# Mutating a minibinder at its interface with a hydrolase

The starting design is a 90-residue minibinder that lays its β-strands against a hydrolase, shown here as a sequence that may be a single domain of the enzyme.

Target: MTRHIDLSVTVDNTTMSPPSTNLRLETTPHRRGPGFWQVTSVSQSLHTGAHIDSPLHVYRDGITTAEIALDQVLGEAFVVDLSFTGANHEVTIDDLRRGGADDVRKGDIVLLRTDWTDKMYGTWPDYFTRSPYFPPESAEWLVAKGPKNIGFDFFEEYCARLPDFTSEDFPMHRVILGAGVVIMEGLTNLGALPRRRVDFAAPFYKIAGTEGAPARFFATVQGGADR

Starting design: SNVVELYQRSKDPDSDSYFLVRVALNEEGVIVLQILFIDERGNQYQLAWKAFKADDEDDGIDRIYDIIEEKADEYGIIFEAKTDELAQLF

Structure prediction before any mutation:
């Protein structure tokens, strides 16, 4: 029996914006009569909750999310187990190797699992300012393995701690997106995956001209007969 | 992190809009400040996120107030000093 495992955070009107944006999430239900008919509008940053980033996020000539090939968000995912890390942990190359990243293959979707989002999502400011973080040299090492997509269940940039940070304080984004690799943020529940390699999908909303897109992350696991 | 919340009222007495200001001091001594504007419908807008390290408690409180006052002027919000509440961060 096929089973689907949801790997996405839920968003609502209390979902906090990242430190790099001044945008809000708002939902507005509308009721029409007679009888029951509810139609809800939503307004949000495209970088709220579970979403993908395209190179346009940090490169003027980068492609938009609508131009991303579906193969970049569909396929086999490999889980790098970083659940031994804790608050404020700098994720080093040695940490990546301990987590199994030597086994990453060209064309993989890579899921970096810390469980930070599971335990801390919605906690201001600690979710952002005390997250494990992913320095650019570790990002360069991982990108050299040739993944097509890298996903995080934590807030991967150090910048939330910096006074007066700018767009130049996002070195991890620049390394990954500069290599044409999709970034996925807002992953959760990675500990529920039964193995390191799973069938994965991140369908996303096809919005023209944007650098981010809301997505729904999930894995597909075959039942006992297919083990 | 300990979080101090401050509410700053609109200058217009007929308006229900206000600032919700959150301030935390993390274990590395960095002050993190967030200013949310709450409109009359209850919608939240993040107007500022600032992080900085102060020379001492008094410097930290002064810089917090400077940021709040700057934004309060932009949005017609009454700035009210909450020194006793902010001191609890330290």
């Amino acid at each position: 029996m096929t089973r689907h495992i949801d790997l996405s955070v839920t968003v609502d009107n209390t979902t906090m914006s990242p430190p790099s944006t001044n945008l809000r999430l708002e939902t507005t239900p509308h009721r029409r009569g007679p009888g029951f008919w509810q139609v809800t509008s939503v307004s949000q940053s495209l970088h709220t909750g579970a979403h993908i980033d395209s190179p346009l996020h940090v490169y003027r000539d980068g492609i938009t999310t609508a131009e991303i090939a579906l193969d970049q968000v569909l396929g086999e995912a490999f889980v790098v187990d970083l659940s031994f890390t804790g608050a404020n942990h700098e994720v080093t190359i040695d940490d990546l190797r301990r987590g199994g990243a030597d086994d990453v293959r060209k064309g993989d979707i890579v899921l970096l699992r810390t469980d930070w989002t599971d335990k801390m999502y919605g906690t201001w400011p600690d979710y952002f300012t005390r997250s494990p973080y992913f320095p650019p040299e570790s990002a360069e090492w991982l990108v050299a393995k040739g993944p097509k997509n890298i996903g995080f269940d934590f807030f991967e940039e150090y910048c939330a701690r910096l006074p007066d940070f700018t767009s130049e304080d996002f070195p991890m984004h620049r390394v990954i997106l500069g290599a044409g690799v999709v970034i996925m943020e807002g992953l959760t529940n990675l500990g529920a995956l039964p193995r390191r390699r799973v069938d994965f999908a991140a369908p996303f909303y096809k919005i023209a001209g944007t650098e981010g897109a809301p997505a729904r992350f999930f894995a597909t696991v075959q039942g006992g007969a297919d083990r | 992190s300990n979080v101090v919340e401050l509410y700053q009222r609109s200058k217009d007495p007929d308006s229900d809009s206000y600032f919700l200001v959150r301030v935390a001091l993390n274990e590395e001594g960095v002050i993190v400040l967030q200013i949310l504007f709450i409109d009359e419908r209850g919608n939240q807008y993040q107007l500022a996120w600032k992080a900085f390290k102060a020379d001492d408690e008094d410097d930290g409180i002064d810089r917090i107030y400077d940021i709040i006052e700057e934004k309060a002027d932009e949005y017609g919000i009454i700035f009210e000093a909450k020194t006793d509440e902010l001191a609890q961060l330290f």

All structures and binding outcomes here are computed predictions, not measurements.

The binder gathers V3, R22, A24, V32, Q34 and W49 around the target's W124. Nearby, binder S1 hydrogen-bonds to target D126, and binder E27 forms a salt bridge with target R130. Along the binder's fourth strand, Y45 meets target R24, and Q46 hydrogen-bonds to the backbone of target P18 and T21. Each design is made from the best one so far, the parent, and compared with it.

## Q46H

Q46H, on the binder's fourth strand, leaves predicted affinity about the same. Histidine gives up glutamine's hydrogen bonds to target P18 and T21 but rests against target N22 and pairs with its backbone. Binder D39 also comes near the like-charged target E26. Gains and losses may cancel, and Q46 stays.

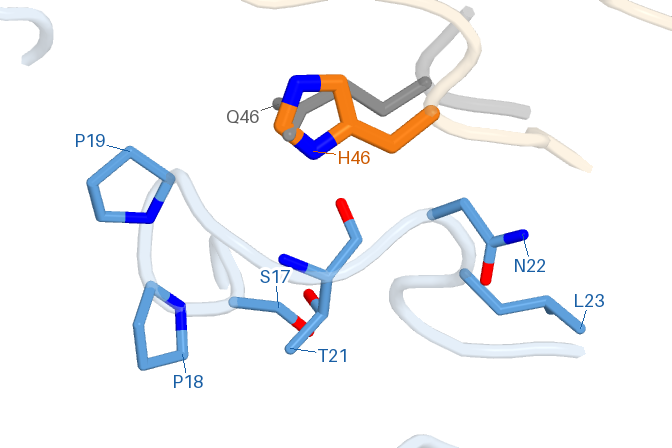
Q46H, with the old side chain in gray, the new one in orange, and target residues including P18, T21 and N22 in blue. Throughout, dashed lines are the polar contacts of just the one model drawn; the description keeps to bonds found in a majority of the models.

## V3Y

With V3Y, the modelled interface deteriorates. The valine sits in a binder loop against target W124, whereas the tyrosine cannot be placed reliably. The ring may be too large for this spot, and the parent keeps V3.

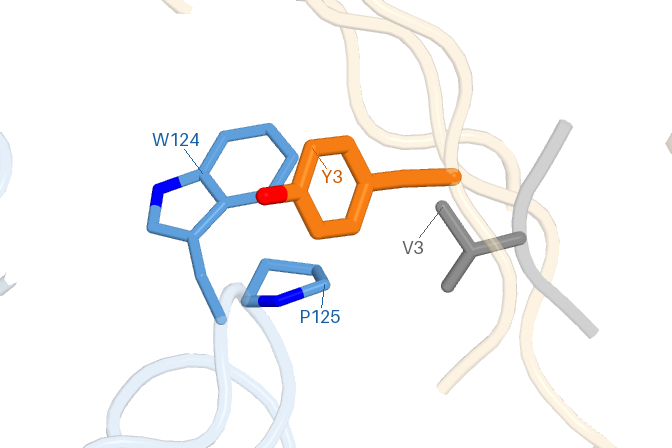
V3Y beside target W124 and P125.

## A51F

A51F makes little difference to predicted affinity. The alanine, on the fourth strand, only grazes target A160 and L162 through D164, while phenylalanine reaches target P19, T129 and R161. The added nonpolar contact brings no net benefit, so the mutation is dropped.

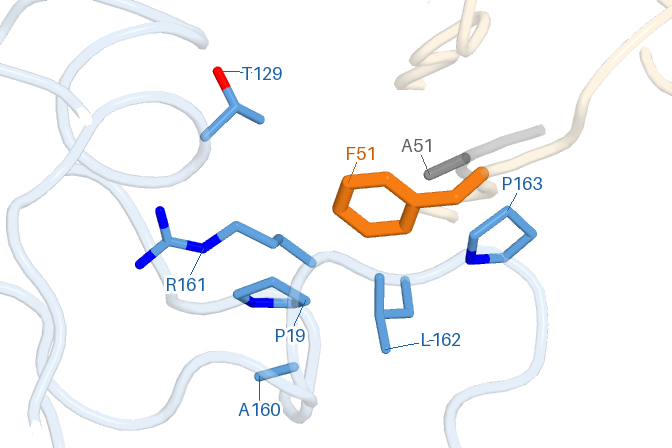
A51F among target residues including P19, T129 and R161.

## N26T

The modelled interface improves with N26T, on the binder's second strand. Asparagine has no persistent partner on the target, but threonine settles against target T129. Its methyl group offers a small packing surface, and β-branched residues suit strands, so either property could contribute. This design becomes the parent.

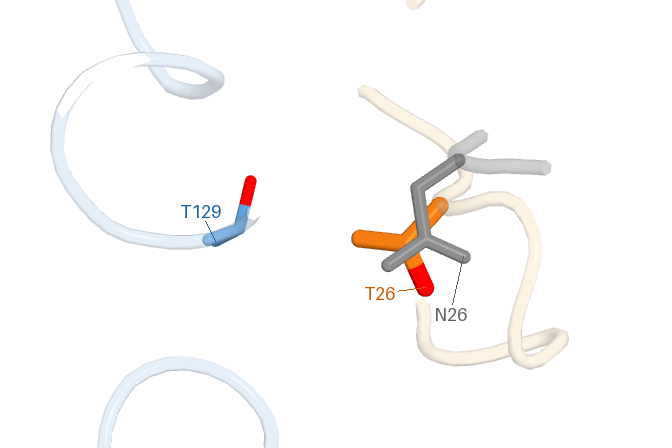
N26T next to target T129.

## R22V

Predicted affinity is lower for R22V, also on the second strand. Both side chains touch target W124, but binder V3 loses that tryptophan and binder A51 loses a backbone hydrogen bond to target D164. New contacts, including those from binder E28 to target N88 and R130, apparently fail to compensate. The long arginine may help seat the binder, and it is retained.

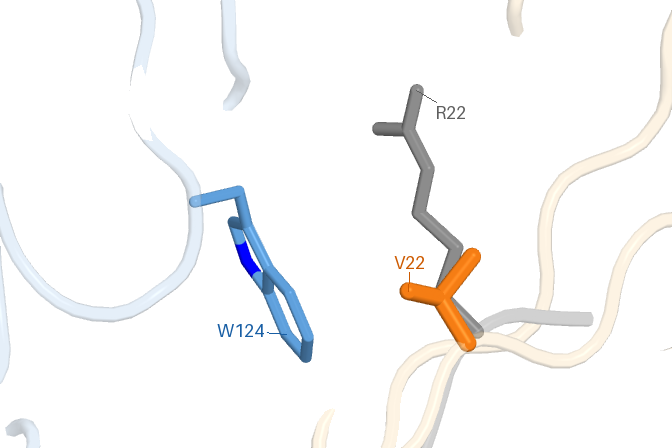
R22V with target W124.

## A24Y

A24Y makes the modelled interface deteriorate sharply. The second-strand alanine fits against target W124 and P125, and with tyrosine there is no dependable binding geometry. A space that suits a methyl group probably cannot take an aromatic ring. The parent is unchanged.

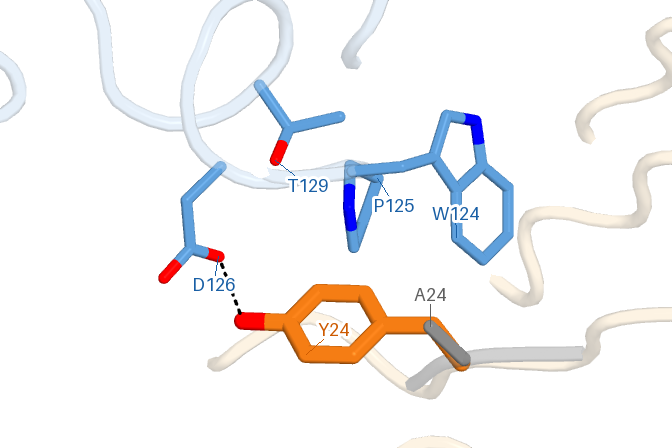
A24Y with target W124, P125, D126 and T129.

## A51R

With A51R, predicted affinity is much lower. The parent's alanine makes a backbone hydrogen bond with target D164, while the arginine's placement is uncertain. Bulk alone is an unlikely cause, since phenylalanine is tolerated; a positive charge near target R161 may be the difficulty. The mutation is set aside.

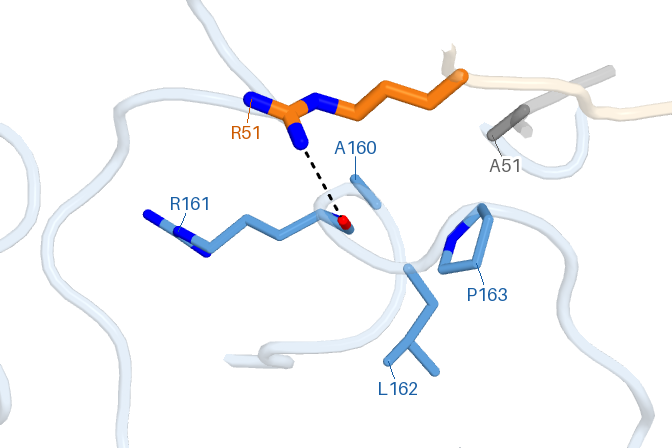
A51R alongside target A160 through P163.

## A24L

A24L lowers predicted affinity. Alanine's contact with target W124 and P125 again gives way to an unreliable arrangement. Leucine costs less than tyrosine, which fits a tight site where the penalty grows with size, and A24 remains.

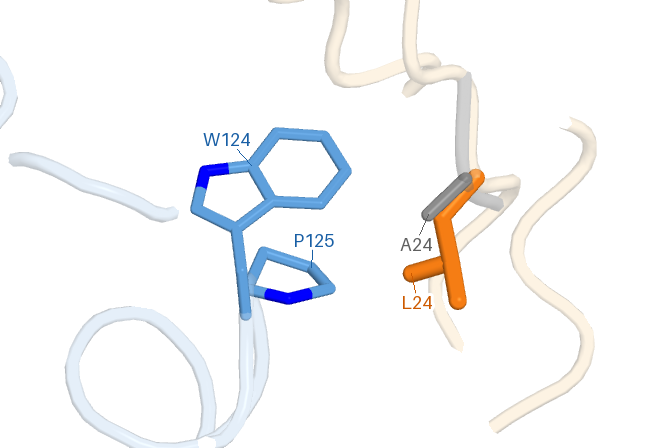
A24L beside target W124 and P125.

## K53R

The modelled interface holds steady with K53R. In this binder loop, lysine only brushes target P163, and arginine lies more fully against it while keeping the charge. That contact seems to add little, and the parent keeps lysine.

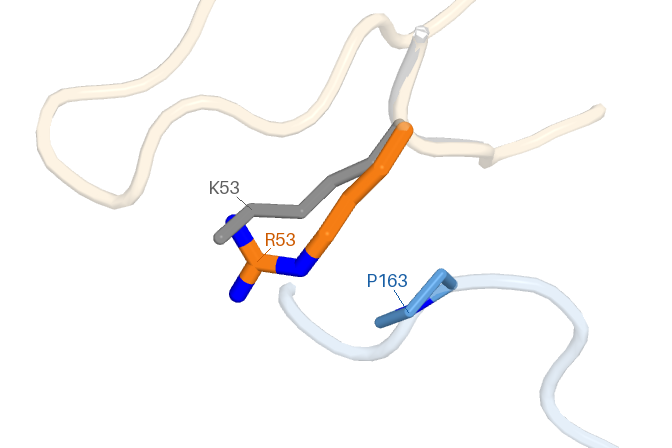
K53R near target P163.

## N43M

N43M, on the fourth strand, gives about the same predicted affinity as the parent. Asparagine touches target E26 and hydrogen-bonds to the backbone of target T27. Methionine loses that bond but lies against target N13, E26 and T27, and binder V30 picks up target P163. The exchange looks even and is not carried forward.

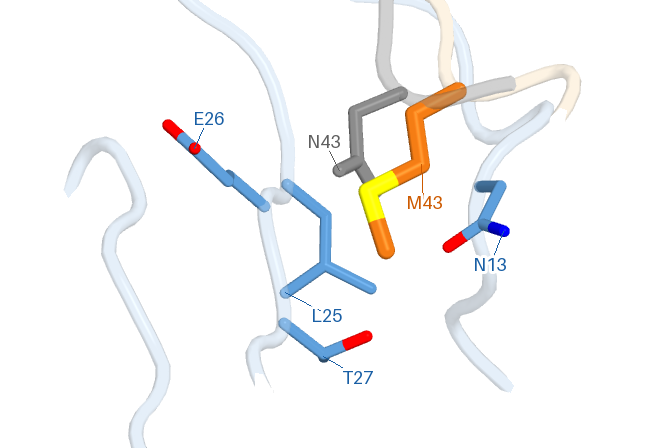
N43M with target N13, L25, E26 and T27.

## R9K

Predicted affinity is essentially unchanged by R9K. Neither side chain at this first-strand position engages the target consistently. Elsewhere, binder V30 gains target P163 while binder Q46 loses its contacts with target S17 and P18. R9 stays.

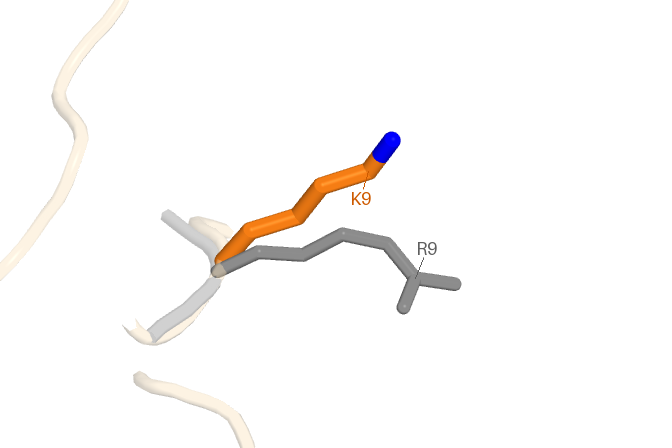
R9K, with no target residue close enough to draw.

## A51N

A51N raises predicted affinity. The backbone hydrogen bond to target D164 survives, and the asparagine adds hydrogen bonds to the backbone of target A160 and L162, along with contact to target F165. Binder V30 and W49 also gain target P163 and F165, respectively. A short, neutral amide seems well matched to the exposed backbone here, and this design is the new parent.

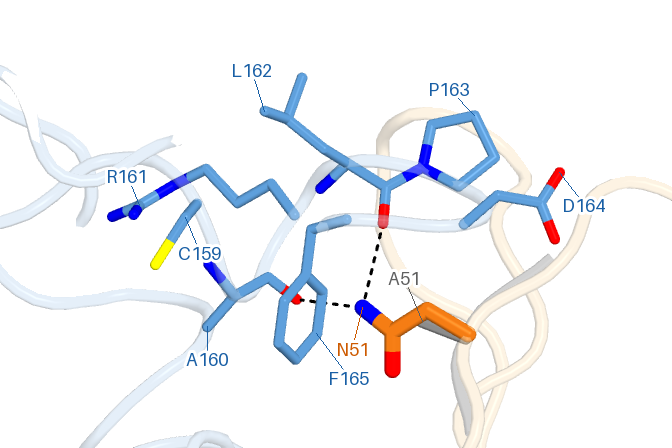
A51N against target C159 through F165.

## N43T

N43T leaves the modelled interface about as good as before. Threonine keeps the hydrogen bond that asparagine makes to target N13 in this parent, but lets go of target E26 and T27. Taken with the methionine result, this suggests a permissive position. The parent retains N43.

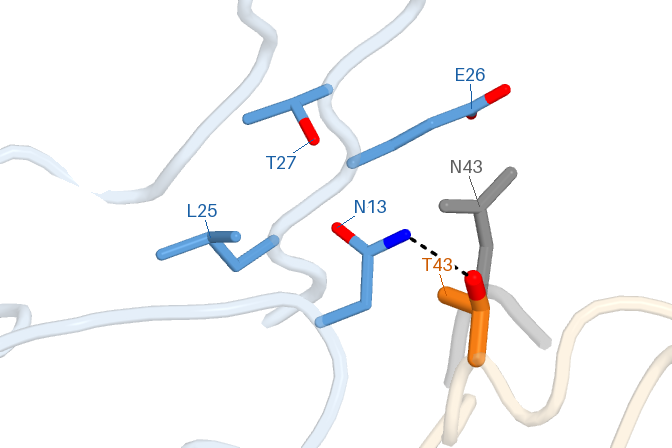
N43T with target N13, L25, E26 and T27.

## Y45N

With Y45N, the modelled interface improves. Tyrosine lies against target R24, whereas asparagine only skims target N22 through R24. The gains appear in its neighbours: binder Q44 hydrogen-bonds to the backbone of target N13, and binder Q46 trades its bond to target T21 for one to S20 and backbone pairing with N22. Removing the ring may let the fourth strand sit better against the target's strand. The mutation is kept.

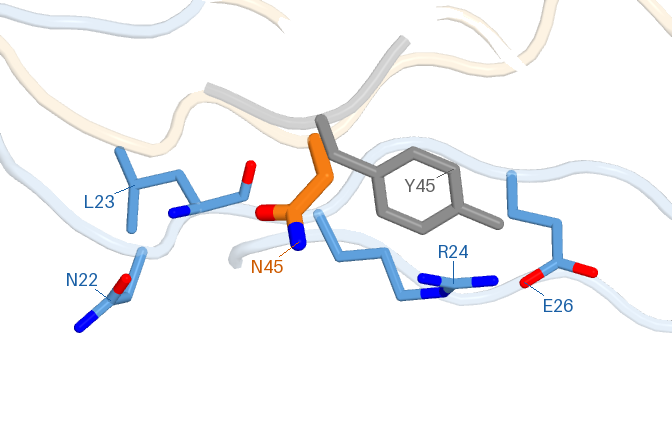
Y45N facing target N22, L23, R24 and E26.

## L25K

Predicted affinity is higher with L25K, on the second strand. Neither leucine nor lysine makes a lasting target contact, though binder V30 now reaches target R161. The contacts do not really explain the gain, which may be indirect. K25 joins the parent.

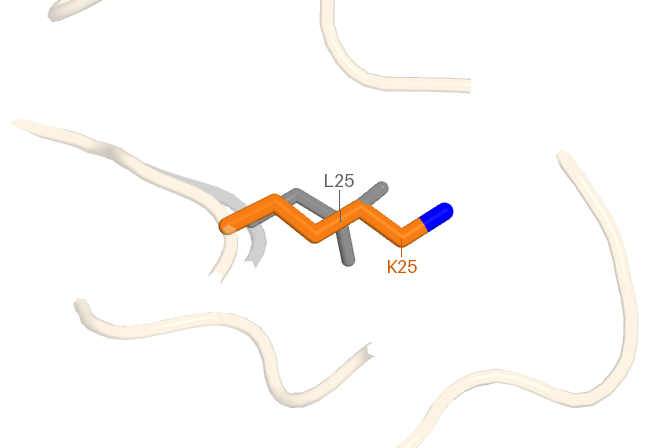
L25K, with no target residue near enough to be shown.

## N51Q

The modelled interface deteriorates greatly with N51Q. Glutamine keeps the hydrogen bonds to target A160, L162 and D164 but loses contact with P163. Binder V30 also loses target R161, binder Q46 loses target S17, and binder Q44 no longer pairs with the backbone of target L25. The extra methylene may shift the binder as the amide holds on to its partners, although these changes look modest for so large a drop. N51 stays.

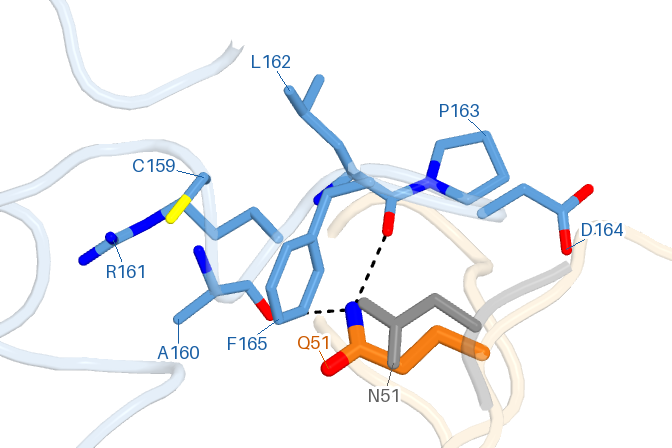
N51Q against target C159 through F165.

## V32L

V32L, on the third strand, gives lower predicted affinity. Leucine keeps valine's contact with target W124 and adds P125, but binder T26, E27 and E28 lose their respective contacts with target T129, N88 and R161. The longer side chain probably props that part of the binder away from the target, and it is not adopted.

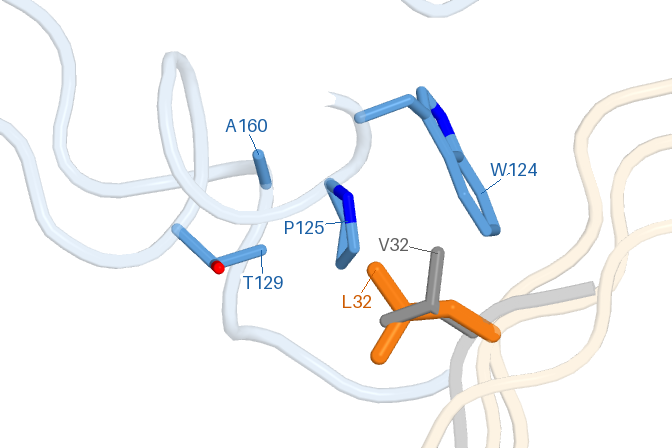
V32L with target W124, P125, T129 and A160.

## N26T+A51N+Y45N+L25K

The best design overall carries N26T+A51N+Y45N+L25K, and its predicted affinity is far higher than that of the start. Its interface is modelled with confidence.

Final design: SNVVELYQRSKDPDSDSYFLVRVAKTEEGVIVLQILFIDERGNQNQLAWKNFKADDEDDGIDRIYDIIEEKADEYGIIFEAKTDELAQLF

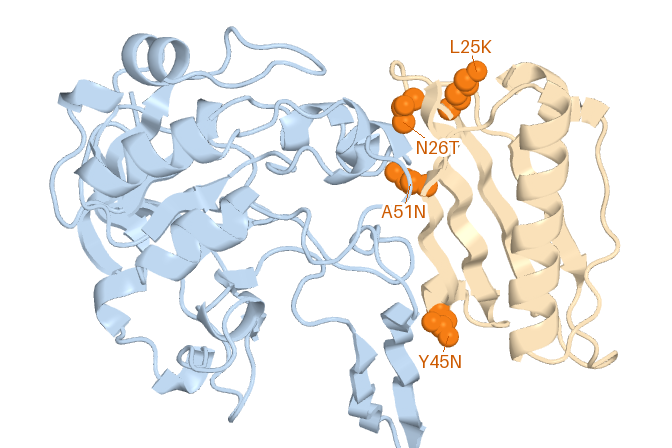
The whole final complex, with the target in pale blue, the binder in pale orange, and side chains that differ from the start as orange spheres.

The predictions favor a binder that fits closely around target W124 and P125. That means compact side chains at binder V3, A24 and V32, and the long R22 in preference to valine. Binder Q34 and W49 complete this patch, and S1 and E27 add polar contacts nearby, though none of these is tested by mutation. Threonine at binder position 26 supplies a small contact with target T129.

Along the binder's fourth strand, the predictions favor hydrogen bonds to the target's backbone. Binder Q44 and Q46 pair with the target strand spanning N22 to L25, and asparagine does better than tyrosine between them. At binder position 51, asparagine is the preferred partner for the backbone of target A160 through D164. Lysine is favored over leucine at binder position 25 for unclear reasons, while positions 9, 43, 46 and 53 tolerate the substitutions tried.

The changes to avoid are added bulk at binder positions 3, 24 and 32, and arginine or glutamine at 51. In these models, a larger side chain that touches more of the target brings no advantage by that fact alone.